# Designing an antibody against a Vibrio HTH domain-containing protein

The target is an HTH domain-containing protein from Vibrio.

Target sequence: MSNLFLSENRSQYLKSLFPELTDKQFNCLFYYSLGFPSEKIAKIVGCSNKTIRNQIQILKEKLSLHTSSDLRIIFLIRVITPREDHA

Starting antibody Fv, with heavy (H:) and light (L:) chains each numbered sequentially: VH: EVQLVQSGAEVKKPGESLKISCKGSGYNFTDDDIGWVRQMPGKGLEWMGVIDPSDSDARYSPSFQGQVTISADKSISTAYLQWSSLKASDTAMYYCARRFVYFPGFIPYHGMDVWGKGTTVTVSS VL: QSVLTQPPSASGTPGQRVTISCSGSSSNIGGNDVYWYQQLPGTAPKLFIYRNNERPSGVPDRFSGSKSGTSASLAISGLRSEDEADYYCAAFDTSLIRLVFGTGTKVTVL

Structure prediction before any mutation:
Amino acid sequence: MSNLFLSENRSQYLKSLFPELTDKQFNCLFYYSLGFPSEKIAKIVGCSNKTIRNQIQILKEKLSLHTSSDLRIIFLIRVITPREDHA
Amino acid sequence: EVQLVQSGAEVKKPGESLKISCKGSGYNFTDDDIGWVRQMPGKGLEWMGVIDPSDSDARYSPSFQGQVTISADKSISTAYLQWSSLKASDTAMYYCARRFVYFPGFIPYHGMDVWGKGTTVTVSS
Amino acid sequence: QSVLTQPPSASGTPGQRVTISCSGSSSNIGGNDVYWYQQLPGTAPKLFIYRNNERPSGVPDRFSGSKSGTSASLAISGLRSEDEADYYCAAFDTSLIRLVFGTGTKVTVL
């Protein structure tokens, strides 16, 4: 069984940690946070590299971040801390 | 209820232009892709292309690249399939379908889950 | 051109089990999930199986899917007259970076 795949309940919980994101945006954040470069994400999702780069830019804007590497950091922080402690 | 409502049947002559539509309702239109599928009379399903309505980025099967234009107007939740010059060989049924982007368990979902009823296009002299 | 191959027809009598094969390659079925669509005469395709063996709400449990290697199969147990339709497999192809459809199988209930 691949370590990349989760139960539906677990994936819904992880998505709930990012209420500001759409499902499309959260999926992009999830794969990006696993270390996938945008071109690999595009192949997995079945879209263009441009679409993934646009999603990464939207993620930075929605999460008030300056760099793409910060996306991986905020993903980790929210996963390892209780939701009420994200401030 | 998620629905895709397609424009009505078209009867055209070779050389005419045509733009058919697919209006989505019951979901956030920009969350998911819209794909187009051709079915020639008595034949199977052919993937034509797909568009992400959020950025209007379209991708085409090589057989259809340069033959049609796929576009979207997200302000009215509508995707389009367009020909600049129809041929008799374009006579077919054309379906739009939603490619659902939500990945239960983060397994990519590439299938088309909701289909329009289809638009019949007839091109004849 | 289709990259997924299905038998053009299959038939059975009411109550029988009918199976439909779908043959692909490592770039599609071998690495990606399989979907099955039912197309009743004169209607749009309807998703019947996703993620190899899962059914959307409203699809009878007599429809089941399986996958082994680069091939997939749809089984219809307890065949009914309303199951008479065309059935298409589909899978994402990583080389083409798109969904590909099978050639289609017409199921006839005798």

All structures and outcomes here are computed predictions rather than experimental measurements.

## The heavy-chain loops and CDR-L3

Step 1. With the starting design as the reference, what is the effect of D to L at position H:31 (CDR-H1) plus F to H at position H:106 (CDR-H3)?

Result: The pair is predicted to impair binding. In the reference, H:D31 grazes target T22 and K24 (target residues carry no prefix). H:F106 rests against L6, S11, F26 and F30, and its backbone hydrogen-bonds to Y31. The variant cannot be placed reliably, and neither replacement can be singled out.

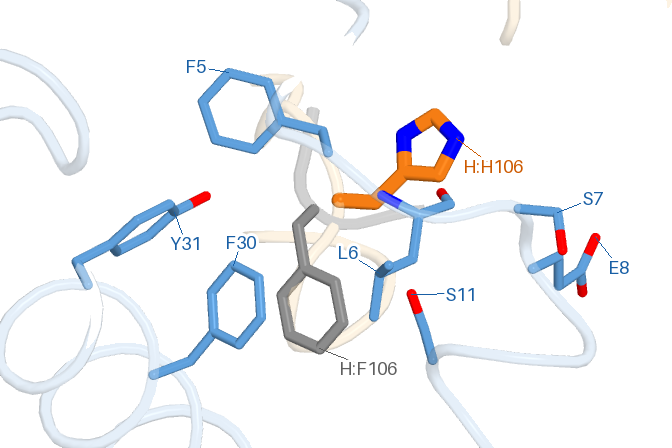
F to H at position H:106 near target L6, S11, F30 and Y31, with the old side chain gray, the new one orange and target residues blue. The close-ups each come from a single predicted structure, whose polar contacts are dashed; the text follows the consensus of the predictions, so the two can differ.

Step 2. What about P to Y at position H:104 (CDR-H3) with F to Q at position L:92 (CDR-L3)?

Result: This is expected to hurt. H:P104 lies against E8, and L:F92 against G46. The variant's placement is uncertain, but losing either proline's rigidity or phenylalanine's flat face could matter.

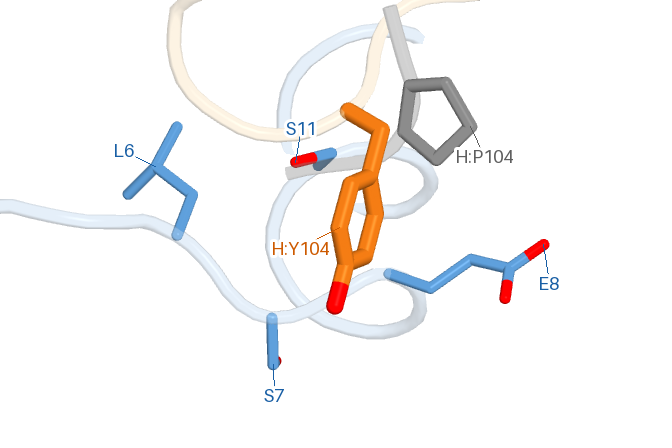
P to Y at position H:104, near target L6, S7, E8 and S11.

Step 3. What follows from D to L at position H:31, D to S at position H:55 (CDR-H2) and I to K at position H:107 (CDR-H3)?

Result: The combination is predicted to be deleterious. It changes H:D31 beside T22, H:D55, which hydrogen-bonds to T51 and N54, and H:I107, which touches F5. No dependable complex emerges to explain it.

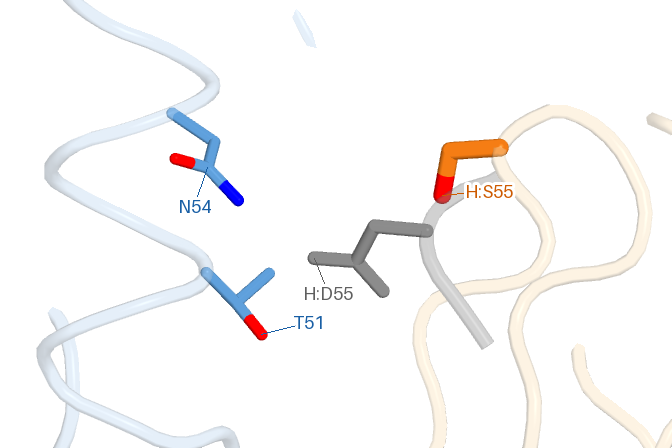
D to S at position H:55, near target T51 and N54.

Step 4. How does R to Y at position H:59 (CDR-H2) fare?

Result: It is predicted to boost binding greatly and becomes the reference. Arginine hydrogen-bonds to the G46 backbone and touches C47, whereas tyrosine lies against both. Glycine leaves this target loop's backbone exposed, which probably suits a flat ring. Nearby, H:D57 trades hydrogen bonds with S48 and T51 for one with N54 and contact with K50.

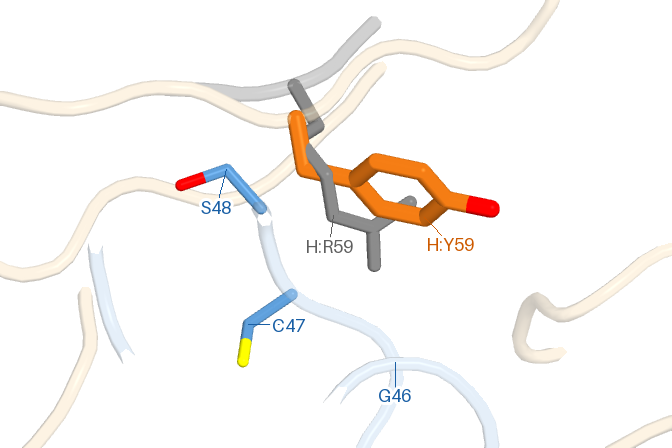
R to Y at position H:59, near target G46, C47 and S48.

Step 5. What does F to R at position H:103 (CDR-H3) do?

Result: A large loss of binding is predicted. In the reference, the ring nestles among K15, D23, F26 and N27. The arginine variant has no trustworthy placement, but a flexible, charged side chain plausibly fits poorly beside F26 and the positive K15.

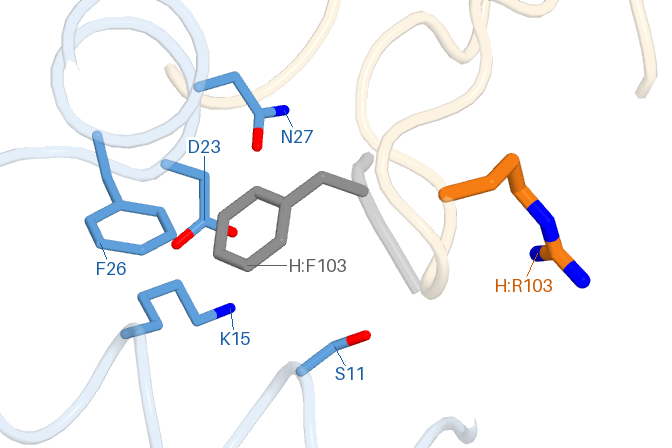
F to R at position H:103, near target K15, D23, F26 and N27.

Step 6. What comes of S to V at position H:54 (CDR-H2), D to S at position H:55 and F to H at position H:106?

Result: Together they are predicted to improve binding, and all enter the reference. H:V54 brushes N54 and I58, where serine had no steady partner. H:S55 rests on N54 without aspartate's hydrogen bonds. H:H106 gives up phenylalanine's extensive packing and only skims F5 and Y31, while L:R51 gains a salt bridge to E8. These mixed changes do not clearly explain the gain, and no single replacement earns the credit.

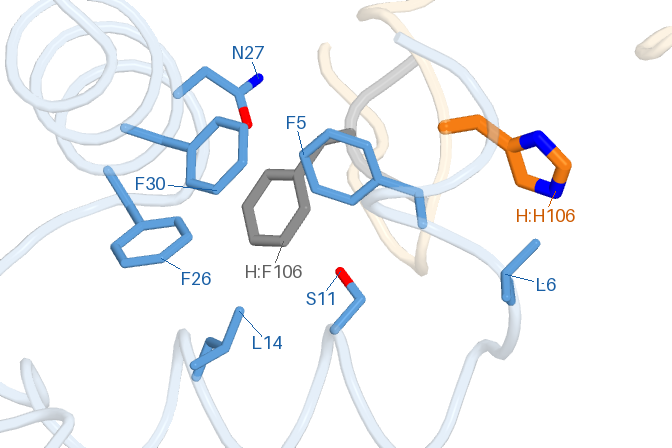
F to H at position H:106, near target F5, L6, F26 and F30.

## CDR-H1, CDR-H2 and the start of CDR-H3

Step 7. What happens with D to H at position H:31?

Result: It is predicted to be neutral, so the reference stands. Histidine settles against T22, which aspartate only grazes. The negative charge seems dispensable here.

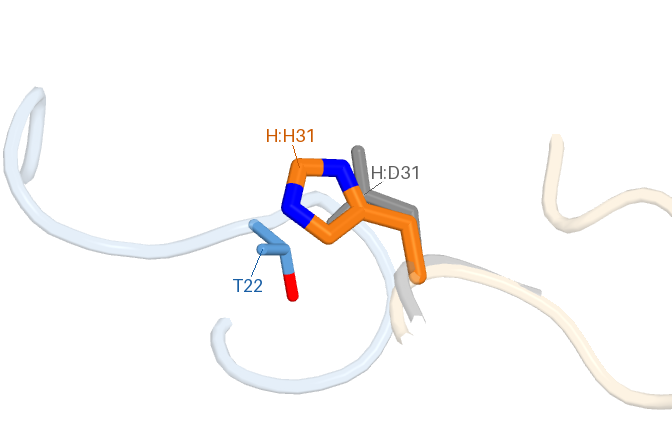
D to H at position H:31, near target T22.

Step 8. And S to Q at position H:55?

Result: This too is predicted to be neutral and is not kept. Both polar side chains lean on N54, so glutamine's extra length apparently adds little. H:P108 loses contact with Y31.

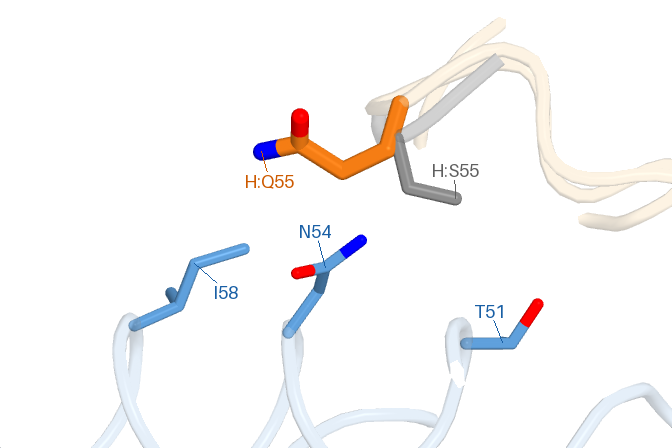
S to Q at position H:55, near target T51, N54 and I58.

Step 9. How does D to E at position H:32 (CDR-H1) fare alongside Y to N at position H:59?

Result: The pair is predicted to diminish binding sharply, and the complex cannot be modelled reliably. H:D32 has only a marginal contact with K24, while H:Y59 covers G46 and C47. Given step 4, losing the ring is the likelier cause, though it is not isolated here.

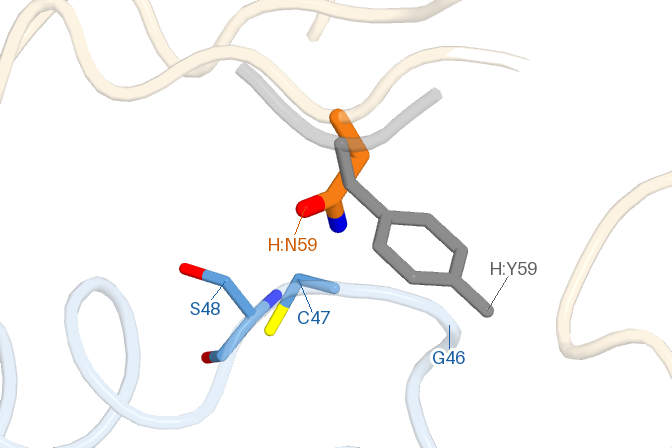
Y to N at position H:59, near target G46, C47 and S48.

Step 10. What is the effect of V to L at position H:101 (CDR-H3)?

Result: It is expected neither to help nor to hurt, and valine stays. Valine touches D23 and K24, leucine only K24. Either can presumably lie along the lysine's hydrocarbon stem.

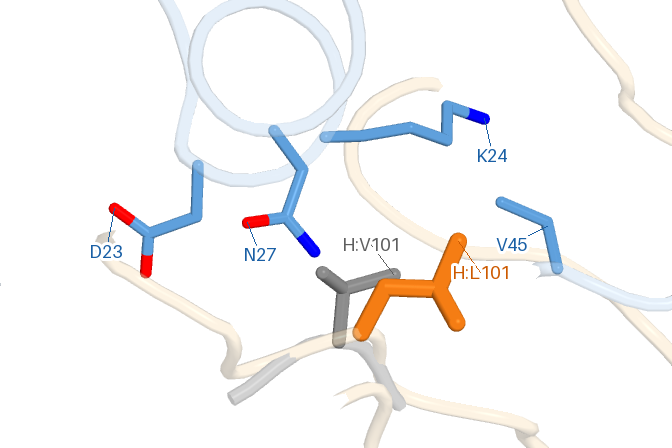
V to L at position H:101, near target D23, K24 and N27.

Step 11. What about D to Y at position H:52 (CDR-H2) with R to W at position H:99 (CDR-H3)?

Result: This is predicted to be strongly deleterious. H:D52 forms a salt bridge with K24 and touches T51, while H:R99 hydrogen-bonds to the V45 and G46 backbone. The variant's position is unresolved, but bulky rings are unlikely to reproduce these polar links. Either replacement could be responsible.

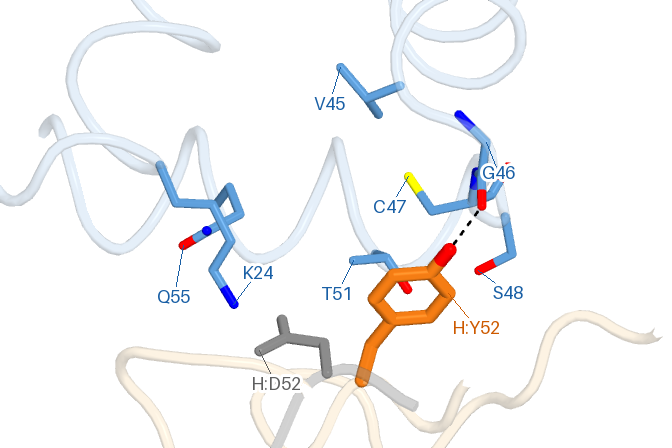
D to Y at position H:52, near target K24, T51 and Q55.

## CDR-H3, CDR-L2 and the other heavy-chain loops

Step 12. What follows from I to K at position H:107 with E to K at position L:54 (CDR-L2)?

Result: The pair is expected to help and joins the reference. H:I107 only skims M1 and Y31, whereas lysine lies against F5. L:E54 has no steady contact, but L:K54 forms a salt bridge with E8 as L:R51 loses its own. Reversing the charge near an acidic residue is plausibly favorable, although the two contributions cannot be separated.

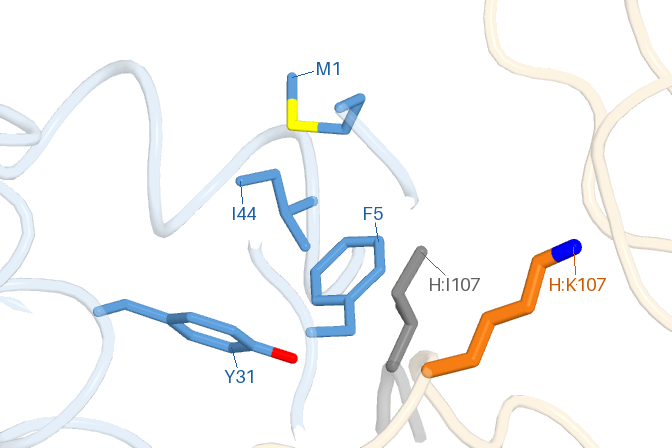
I to K at position H:107, near target M1, F5 and Y31.

Step 13. What does D to L at position H:31 do alone?

Result: It is predicted to impair binding and is dropped. Leucine touches T22, as the neutral histidine replacement does, so contacts do not explain the difference. This peripheral site may prefer polar side chains. The same leucine may have weighed on steps 1 and 3.

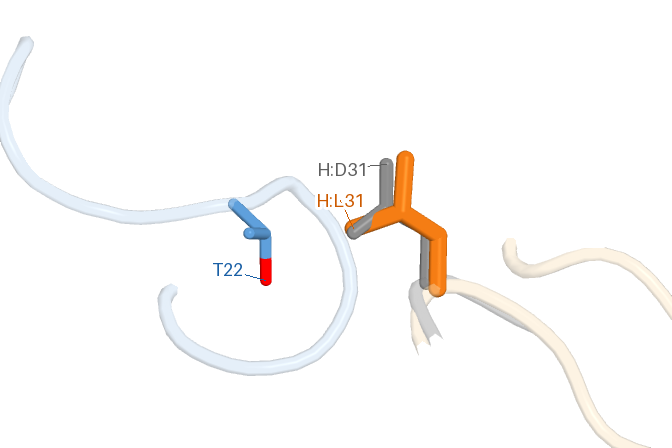
D to L at position H:31, near target T22.

Step 14. What comes of S to D at position H:55, Y to R at position H:59 and H to F at position H:106?

Result: Restoring these starting residues is expected to hurt greatly. H:D55 regains hydrogen bonds to T51 and N54. H:F106 again nestles against L6, S11, L14, F26 and F30, replacing histidine's hydrogen bond to the L6 backbone and contacts with S7 and E8. However, H:R59 touches only C47, where tyrosine spans G46 to S48. Step 4 suggests that this loss matters, and restored contacts elsewhere evidently do not guarantee a better design.

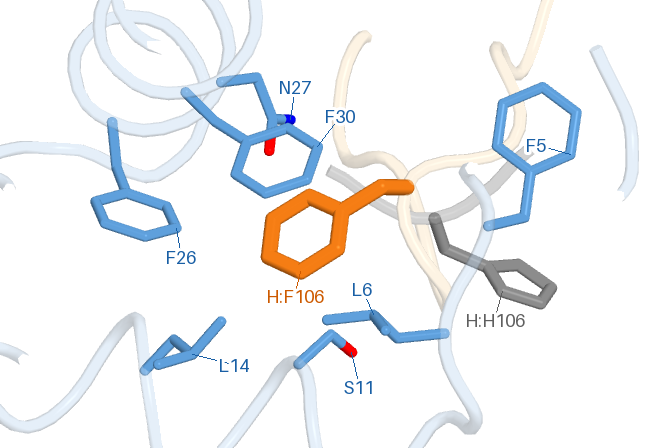
H to F at position H:106, near target L6, L14, F26 and F30.

Step 15. How does Y to N at position H:109 (CDR-H3) fare?

Result: It is predicted to be beneficial and is kept. Neither side chain contacts the target steadily, so the effect is probably indirect, through loop shape. H:P108 gains contacts with Y31 and V45, H:F103 exchanges Q12 for S7, and H:V101 loses D23 and N27.

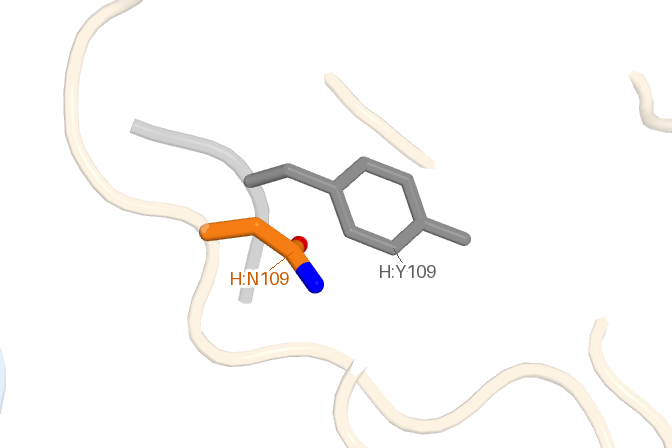
Y to N at position H:109, with no target residue close enough to be drawn.

## What this target wants from a binder

The step 15 design is the best overall, with a confidently modelled interface and far better predicted binding than the start. Its new residues are H:V54, H:S55, H:Y59, H:H106, H:K107, H:N109 and L:K54.

Final sequence: VH: EVQLVQSGAEVKKPGESLKISCKGSGYNFTDDDIGWVRQMPGKGLEWMGVIDPVSSDAYYSPSFQGQVTISADKSISTAYLQWSSLKASDTAMYYCARRFVYFPGHKPNHGMDVWGKGTTVTVSS VL: QSVLTQPPSASGTPGQRVTISCSGSSSNIGGNDVYWYQQLPGTAPKLFIYRNNKRPSGVPDRFSGSKSGTSASLAISGLRSEDEADYYCAAFDTSLIRLVFGTGTKVTVL

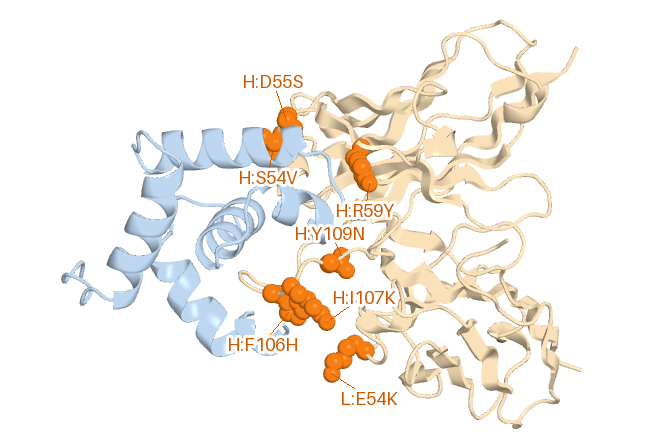
The whole final complex, with the target pale blue, the binder pale orange and side chains that differ from the start as orange spheres.

The predictions most clearly favor aromatic rings: tyrosine at H:59 over target G46 to S48, and phenylalanine at H:103, which ends up against S7, E8 and S11. They also support keeping the polar anchors, with H:D33 and H:D52 paired with K24 and H:R99 bonded to the V45 and G46 backbone, though none is tested alone.

In CDR-H3, the favored design forms backbone hydrogen bonds from H:104 through H:106, rests H:P108 against F5, Y31, I44 and V45, and has asparagine rather than tyrosine at H:109. H:V54, H:S55, H:H106, H:K107 and L:K54 are supported only in combination, and the L:K54 salt bridge is not a steady feature of the final model.

There is latitude for aspartate or histidine at H:31, serine or glutamine at H:55, and valine or leucine at H:101. The predictions argue against leucine at H:31, arginine at H:59 or H:103, and bulky rings at H:52 and H:99 together.